# Mutations in a minibinder designed against V-type proton ATPase subunit E

Target, V-type proton ATPase subunit E from Ruoffia (possibly a single domain): MADINGLTKSVIEREQAKVDQAVQAYEQEQAAETETKKENLKQIFVKRKLNLEQESKRQLDISLNSESLKKRDQILDTKQAIISDYIAQVKQSFEQLDAETTTKFIKSVLNDYSNPDQYEIILGEKTRDLLNNSLQVNATVSNETIADKAGFVLRQGSIEYDYLFDNLVEEKTRSLQTLIVDKIFKKS

Starting binder, 66 residues: SEEEILKEIKSLTEQLKEAMRNGAPKEEIKSLFERLLEAIKKSDSPSEEFTNGLIMVIIAHIMFIN

Here is the predicted structure of the unmutated complex.
Amino acid sequence: MADINGLTKSVIEREQAKVDQAVQAYEQEQAAETETKKENLKQIFVKRKLNLEQESKRQLDISLNSESLKKRDQILDTKQAIISDYIAQVKQSFEQLDAETTTKFIKSVLNDYSNPDQYEIILGEKTRDLLNNSLQVNATVSNETIADKAGFVLRQGSIEYDYLFDNLVEEKTRSLQTLIVDKIFKKS
Amino acid sequence: SEEEILKEIKSLTEQLKEAMRNGAPKEEIKSLFERLLEAIKKSDSPSEEFTNGLIMVIIAHIMFIN
């Protein structure tokens, strides 16, 4: 025989156990939902961090490449200025050659031709003045000169071979630039 | 030493200049040209001797070696 107090206590305890189980189930559901939200936020943060790092790296690479190109262009400009100065010094040195060296050059050129007596030499005005009629070669020396030039031209009929010093330097500019770069700038 | 290299450059520059002035055989001019180039390669820095040597090498190359 259950008394009224024992029965009432049993009903209260059963109803409280149902409430406790419902609260626990809710708390577990909220904890699981919170963990899911935390994990989603972590994944978003990791992805955003990686995207920012990749973008930062791209921007740095672009900036470094741009600066490298600018520096290369500045170095090329400096090299071209130095090369131009050496070419100008070469041209000046050709105009300052003495009569003996100039005569040896003319004779050396004529030795490369099979029939030098068939050629007429037309001296640049500066070279005529330097040699002062002292040139003795197996070719005819013209009374004609080329105004304001050093060097000479060989003429056979309608064909002319240009040995004017400024033109020789210009013609050889590519090989001069290679030689200058290889020797002046050492170690590229 | 660098001082010895610069003296060699200066000496070879004058020898090459005189060889061209005197109409030396092309092979002698070429030999002096090559020796001067080697001496220039040994130098560590641009100097008056280095510059004059290189100009003389260029003149010899254009006028007599080709």
């Amino acid at each position: 025989m259950a008394d009224i107090n024992g029965l009432t206590k049993s009903v209260i305890e059963r109803e409280q156990a149902k409430v406790d189980q419902a609260v626990q189930a809710y708390e577990q559901e909220q904890a699981a939902e919170t963990e899911t939200k935390k994990e989603n936020l972590k994944q978003i943060f990791v992805k955003r961090k990686l995207n920012l790092e990749q973008e930062s790296k791209r921007q740095l690479d672009i900036s470094l490449n741009s600066e490298s190109l600018k520096k290369r262009d500045q170095i090329l400009d400096t090299k071209q200025a130095i090369i131009s100065d050496y070419i100008a010094q070469v041209k000046q040195s050709f105009e300052q050659l003495d009569a003996e060296t100039t005569t040896k050059f003319i004779k050396s050129v004529l030795n490369d031709y099979s029939n030098p007596d068939q050629y007429e030499i037309i001296l640049g005005e500066k070279t005529r003045d330097l040699l002062n009629n002292s040139l003795q070669v197996n070719a005819t020396v013209s009374n004609e000169t080329i105004a304001d030039k050093a060097g000479f031209v060989l003429r056979q009929g309608s064909i002319e071979y240009d040995y004017l010093f400024d033109n020789l330097v210009e013609e050889k500019t590519r090989s001069l630039q290679t030689l200058i770069v290889d020797k002046i700038f050492k170690k590229s | 030493s660098e001082e010895e290299i610069l003296k060699e450059i200066k000496s070879l520059t004058e020898q090459l200049k005189e060889a061209m002035r005197n109409g030396a055989p092309k092979e002698e001019i070429k030999s002096l040209f090559e020796r001067l180039l080697e001496a220039i390669k040994k130098s560590d820095s641009p100097s008056e001797e280095f510059t004059n040597g290189l100009i003389m090498v260029i003149i010899a190359h254009i006028m007599f070696i080709n």

The site is mostly helical and spans two stretches of the target, Y86 to S108 and F165 to K186. It combines hydrophobic residues such as F94, F105, L176 and I184 with charged ones such as D98, E100, K172 and K183. The binder's third helix supplies most of the starting contacts. Throughout, residues numbered up to 66 belong to the binder and higher numbers to the target.

All structures and effects are computed, with a predicted interface score deciding each outcome in place of an experiment. Each variant is built on and compared with the current lead, initially the starting binder.

## 1. M63R

M63R ranks worse than the starting binder. In helix 3, M63 packs against the target's F94, L97 and F105, whereas the arginine variant has no reliably predicted pose. A charged group is probably hard to accommodate in this nonpolar patch.

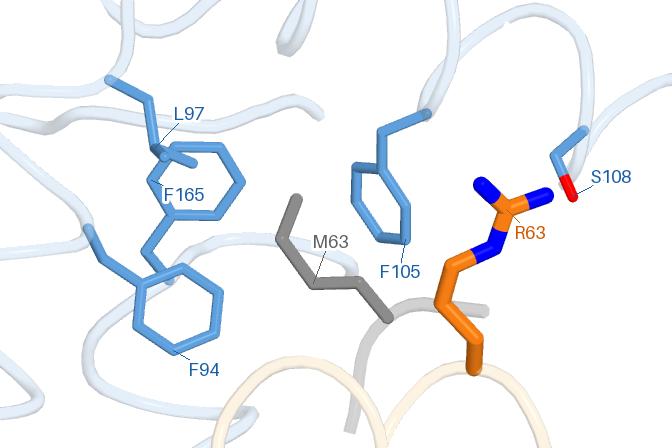
M63R, laid onto the earlier design's pose, near F94, L97 and F105, with the old side chain gray, the new one orange and target residues blue. The close-ups each come from a single predicted structure, whose polar contacts are dashed; the discussion ignores those that don't recur across predictions.

## 2. R21Y and N22F

The predicted effect of R21Y with N22F is negative. In helix 1, R21 forms salt bridges with the target's D98 and E100, while N22 only grazes K104. The variant cannot be placed with confidence. Losing the charge pairing is a plausible cause, but the two mutations are not separated here.

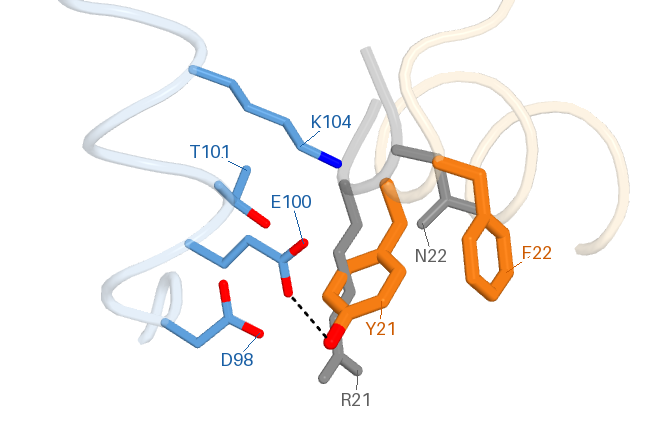
R21Y and N22F with target residues D98, E100, T101 and K104.

## 3. N66H

N66H is predicted to be deleterious. N66, in the loop that ends the binder, hydrogen-bonds to the target's K172. Histidine may not reproduce that geometry, though the variant's pose is too uncertain to tell.

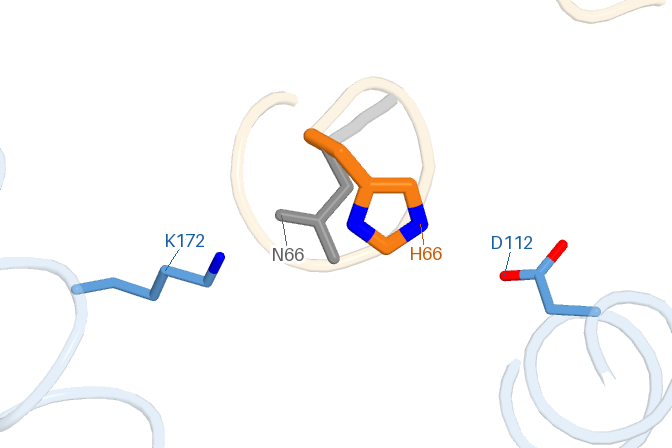
N66H with target residues D112 and K172.

## 4. K41D

K41D ranks far better and becomes the current lead. K41, in helix 2, holds a positive charge close to the target's K183. Aspartate keeps the packing and forms a salt bridge, and this switch from repulsion to attraction likely explains the gain. L37 loses its packing against K183, but helix 3 adds contacts from F50 to K183, L54 to L179 and I55 to V90.

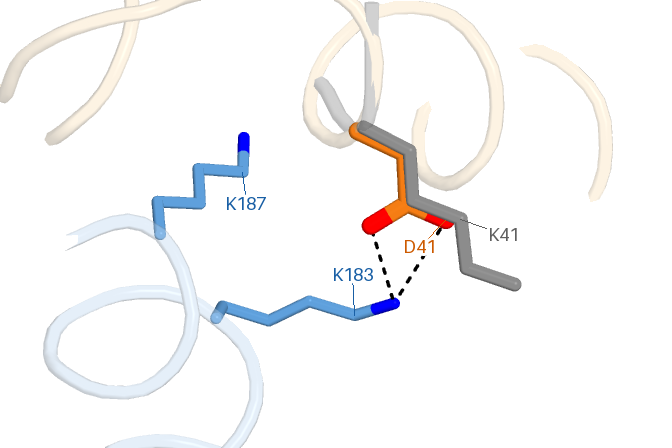
K41D with target residues K183 and K187.

## 5. I40Y

I40Y is far inferior by the score. The backbone of I40, in helix 2, hydrogen-bonds to the target's K187, while tyrosine only brushes K183 and K187. D41 stops packing on K183, and both L54 and I58 lose L179. Although L37 and I58 pick up other contacts, the larger ring appears to unsettle this end of the interface.

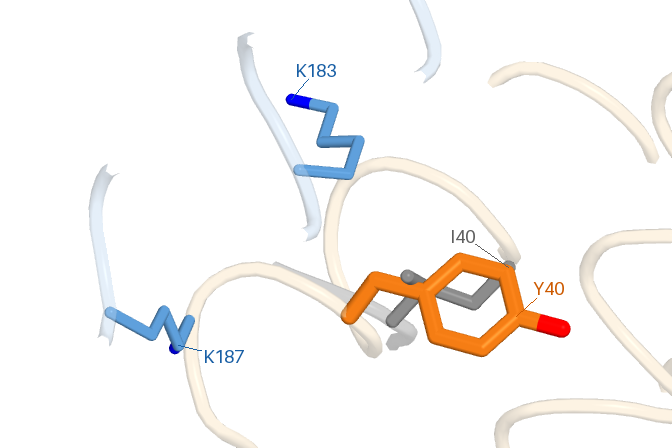
I40Y with target residues K183 and K187.

## 6. L54W and I55Q

With L54W and I55Q, the design is expected to be a much weaker binder. In helix 3, L54 packs against the target's Y86, L179, K183 and I184, and tryptophan exchanges Y86 for I180. Glutamine replaces the packing of I55 on Q89 and V90 with a hydrogen bond to Q89. T51 also loses its hydrogen bond to Y86, and D41 and F50 no longer pack on K183. Added bulk, added polarity or both could be responsible.

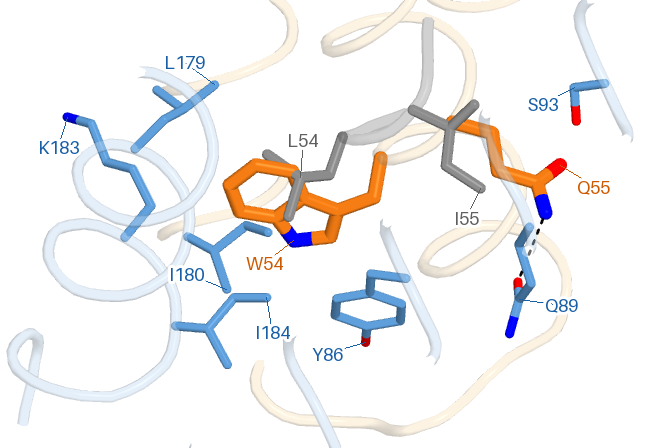
L54W and I55Q with target residues including Y86, Q89, L179 and K183.

## 7. R21T and L37E

Together, R21T and L37E rank far worse. Threonine gives up the salt bridges to the target's D98 and E100 for a hydrogen bond to T101. In helix 2, glutamate forms a salt bridge with K183, which L37 hardly reaches. L54, I59 and I62 each lose some packing. The new charge pair may add little where D41 already engages K183, but neither mutation is isolated.

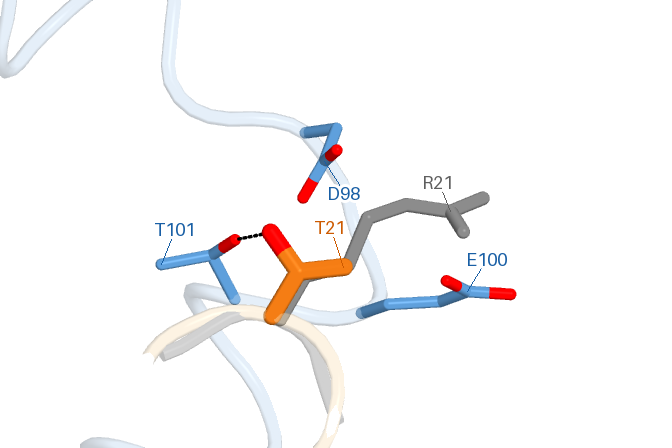
R21T with target residues D98, E100 and T101.

## 8. I58K

I58K is predicted to be strongly deleterious. I58 lies midway along helix 3, against the target's V90, L176 and L179. No dependable pose emerges for the lysine variant, consistent with the cost of burying a charge among aliphatic side chains.

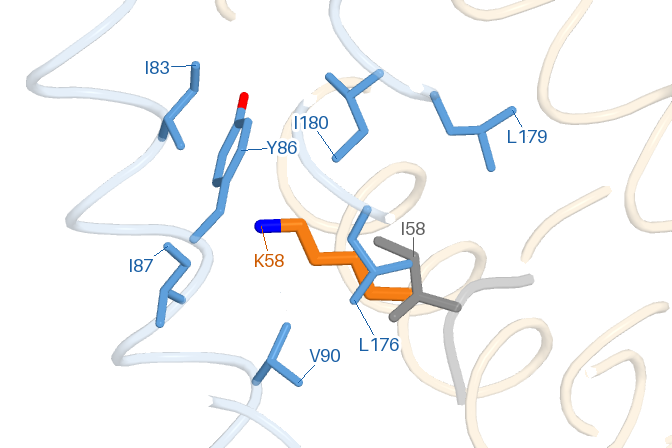
I58K with target residues including V90, L176, L179 and I180.

## 9. I59M and H61Y

The pair I59M and H61Y is superior by the score and is carried forward with K41D. Both positions are in helix 3. Methionine packs against the target's S93 and F94, as isoleucine does, and tyrosine lightly touches K172, where histidine has no steady contact. M63 gains T101, while R21 loses packing on D98, I58 on L179 and I62 on K172. These mixed changes do not clearly explain the gain or assign it to either mutation.

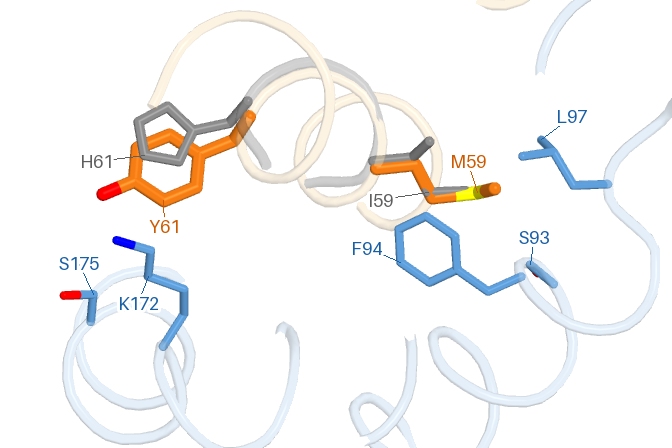
I59M and H61Y with target residues including S93, F94 and K172.

## 10. R21Y

On its own, R21Y has a large negative predicted effect. Tyrosine packs against the target's L97 and T101 and makes a backbone hydrogen bond to K104, but the salt bridge to E100 is gone. N22 and I62 gain contacts, while M63 loses T101 and F165 and I55 loses V90. The new contacts apparently cannot replace arginine's pairing with the acidic patch.

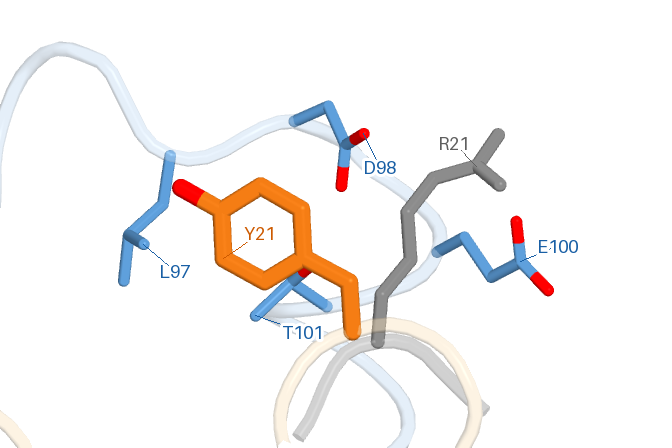
R21Y with target residues L97, D98, E100 and T101.

## 11. L54Y

L54Y ranks below the current lead. Tyrosine keeps leucine's contacts with the target's Y86, K183 and I184 but loses L179, and F50 stops packing on K183. Leucine's shape seems to suit this space better than an aromatic ring does.

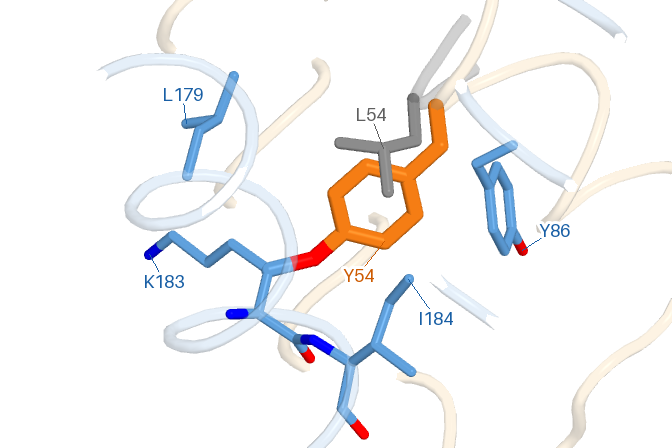
L54Y with target residues Y86, L179, K183 and I184.

## 12. M20Y and R21A

M20Y combined with R21A is expected to give a far weaker binder. In helix 1, M20 only skims the target's T101 and K104, whereas tyrosine packs against T101 and F105. Alanine removes the E100 salt bridge, and M63 loses L97, T101 and F165. The tyrosine may compete with M63 for this surface, though its effect cannot be separated from the loss of arginine.

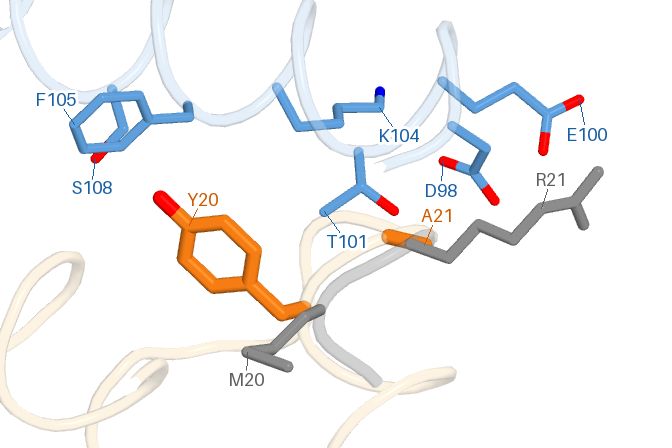
M20Y and R21A with target residues including E100, T101, K104 and F105.

## 13. M59I and M63Y

M59I with M63Y ranks far worse. In the current lead, M59 contacts the target's S93 and F94, and M63 fits among F94, L97, T101, F105 and F165. The variant's placement is uncertain. Since earlier leads accommodate I59, the rigid tyrosine is the likelier problem, but it is not tested alone.

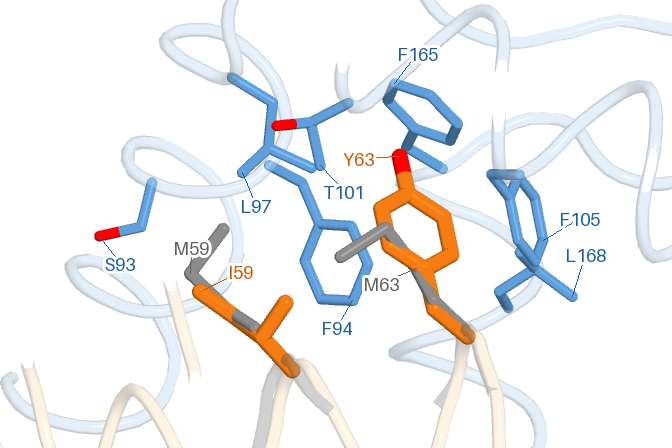
M59I and M63Y with target residues including F94, L97, F105 and F165.

## 14. R21K and M59I

R21K and M59I together are inferior by the score. Lysine retains the positive charge and packs against the target's E100, yet forms no salt bridge. Isoleucine keeps F94 but loses S93, and M63 loses T101. Arginine's longer reach and forked tip may matter beyond its charge, although the reversion at 59 could also contribute.

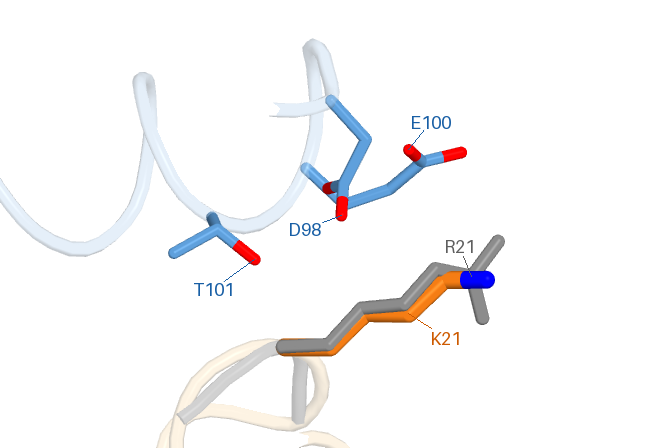
R21K with target residues D98, E100 and T101.

## 15. I62F

The predicted effect of I62F is negative. I62, late in helix 3, packs against the target's F94, L168 and V169. Phenylalanine keeps F94 but trades the others for K172 and L176. M20, I58 and M59 gain contacts, while M63 loses T101 and F165, suggesting that the ring disturbs its neighbor's fit.

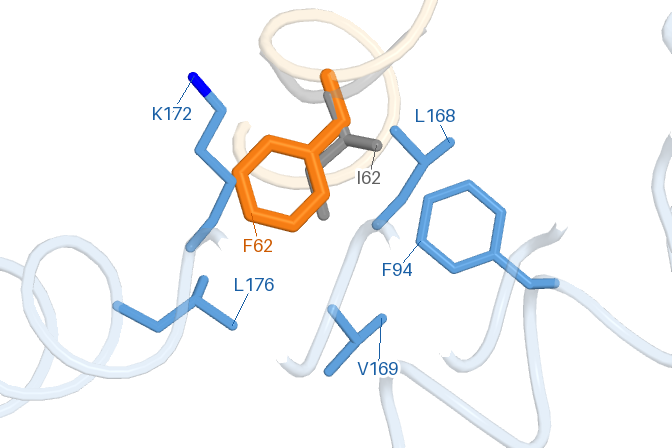
I62F with target residues F94, L168, V169, K172 and L176.

## 16. L54V and Y61M

The combination of L54V and Y61M is predicted to be strongly deleterious. Valine keeps the target's Y86 and gains I180, but loses L179, K183 and I184. Methionine packs against L176 in place of tyrosine's light touch on K172. I62 gains K172 and M63 loses F165. Valine may be too short for its site, but the mutations' individual effects are unresolved.

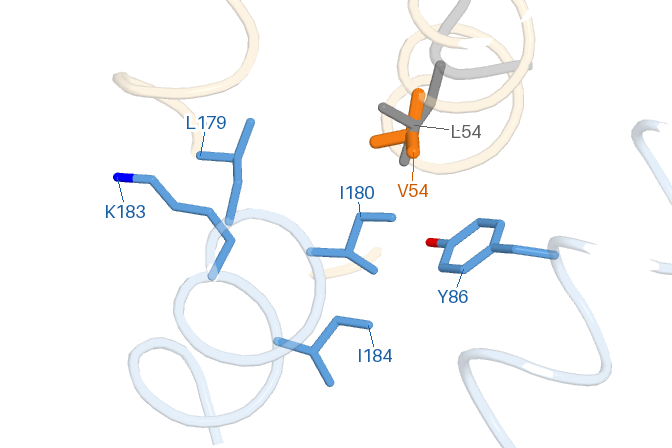
L54V with target residues Y86, L179, I180, K183 and I184.

## 17. T51V

T51V is predicted to be neutral, and the current lead is retained. T51, early in helix 3, both packs against and hydrogen-bonds to the target's Y86. The similarly shaped valine keeps only the packing, so the hydrogen bond appears dispensable.

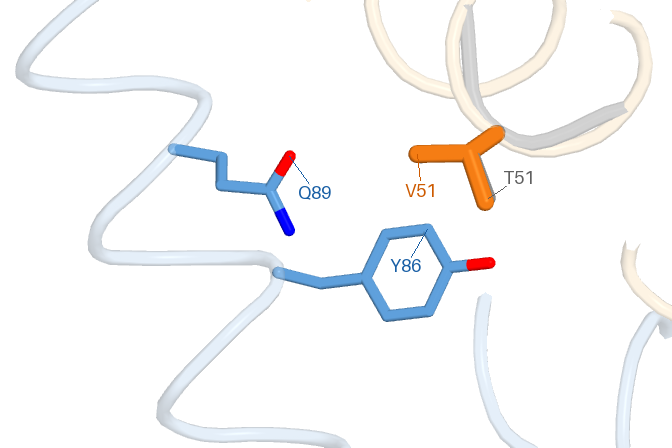
T51V with target residues Y86 and Q89.

## 18. F50I

F50I ranks about the same as the current lead and is not adopted. F50, also early in helix 3, packs against the target's K183 and I184. Isoleucine makes only faint contact with I184, while L54 gains I180. Either the ring contributes little or this repacking offsets its loss.

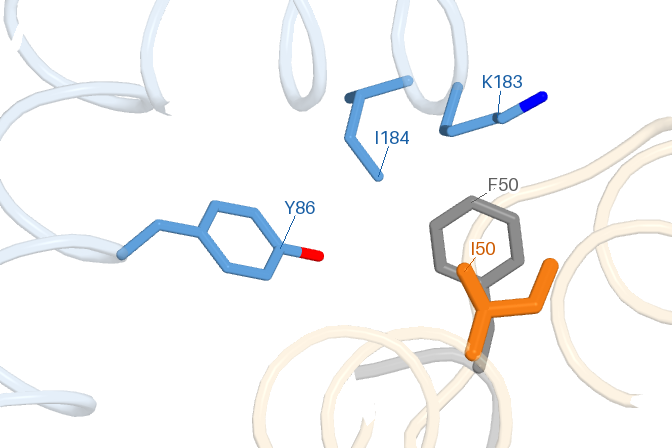
F50I with target residues Y86, K183 and I184.

## Final design and target preferences

The best design carries K41D, I59M and H61Y. It ranks far better than the starting binder, and its interface is predicted with confidence.

Final binder: SEEEILKEIKSLTEQLKEAMRNGAPKEEIKSLFERLLEAIDKSDSPSEEFTNGLIMVIMAYIMFIN

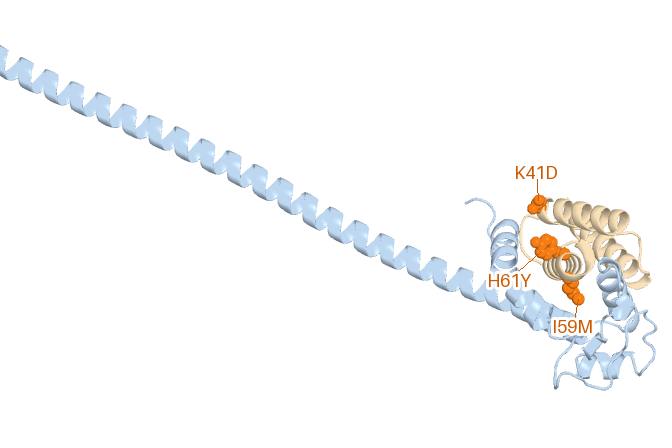
The final complex, with the target pale blue, the binder pale orange and side chains that differ from the start as orange spheres.

The predictions favor a hydrophobic face on helix 3, with a complementary charge toward each end of the site. An aspartate at binder position 41 pairs with the target's K183 and gives the largest predicted gain. At position 21, arginine pairs with E100, and every variant that replaces it ranks worse, although only tyrosine is tested alone.

Between these charges, medium-sized nonpolar side chains are favored: L54 against the target's Y86, L179 and I184, I58 against V90 and L176, I62 against F94, L168 and V169, and M63 among F94, L97, F105 and F165. I55 and F64 also pack at the interface, but neither is tested individually. M59 and Y61 are supported as a pair, while position 50 tolerates isoleucine and position 51 valine.

The predictions argue against a positive charge facing K183, against basic side chains at 58 or 63, against the aromatic rings tried at 40, 54 and 62, and against histidine at 66. On this target, new contacts from a larger side chain often come at the expense of neighboring ones.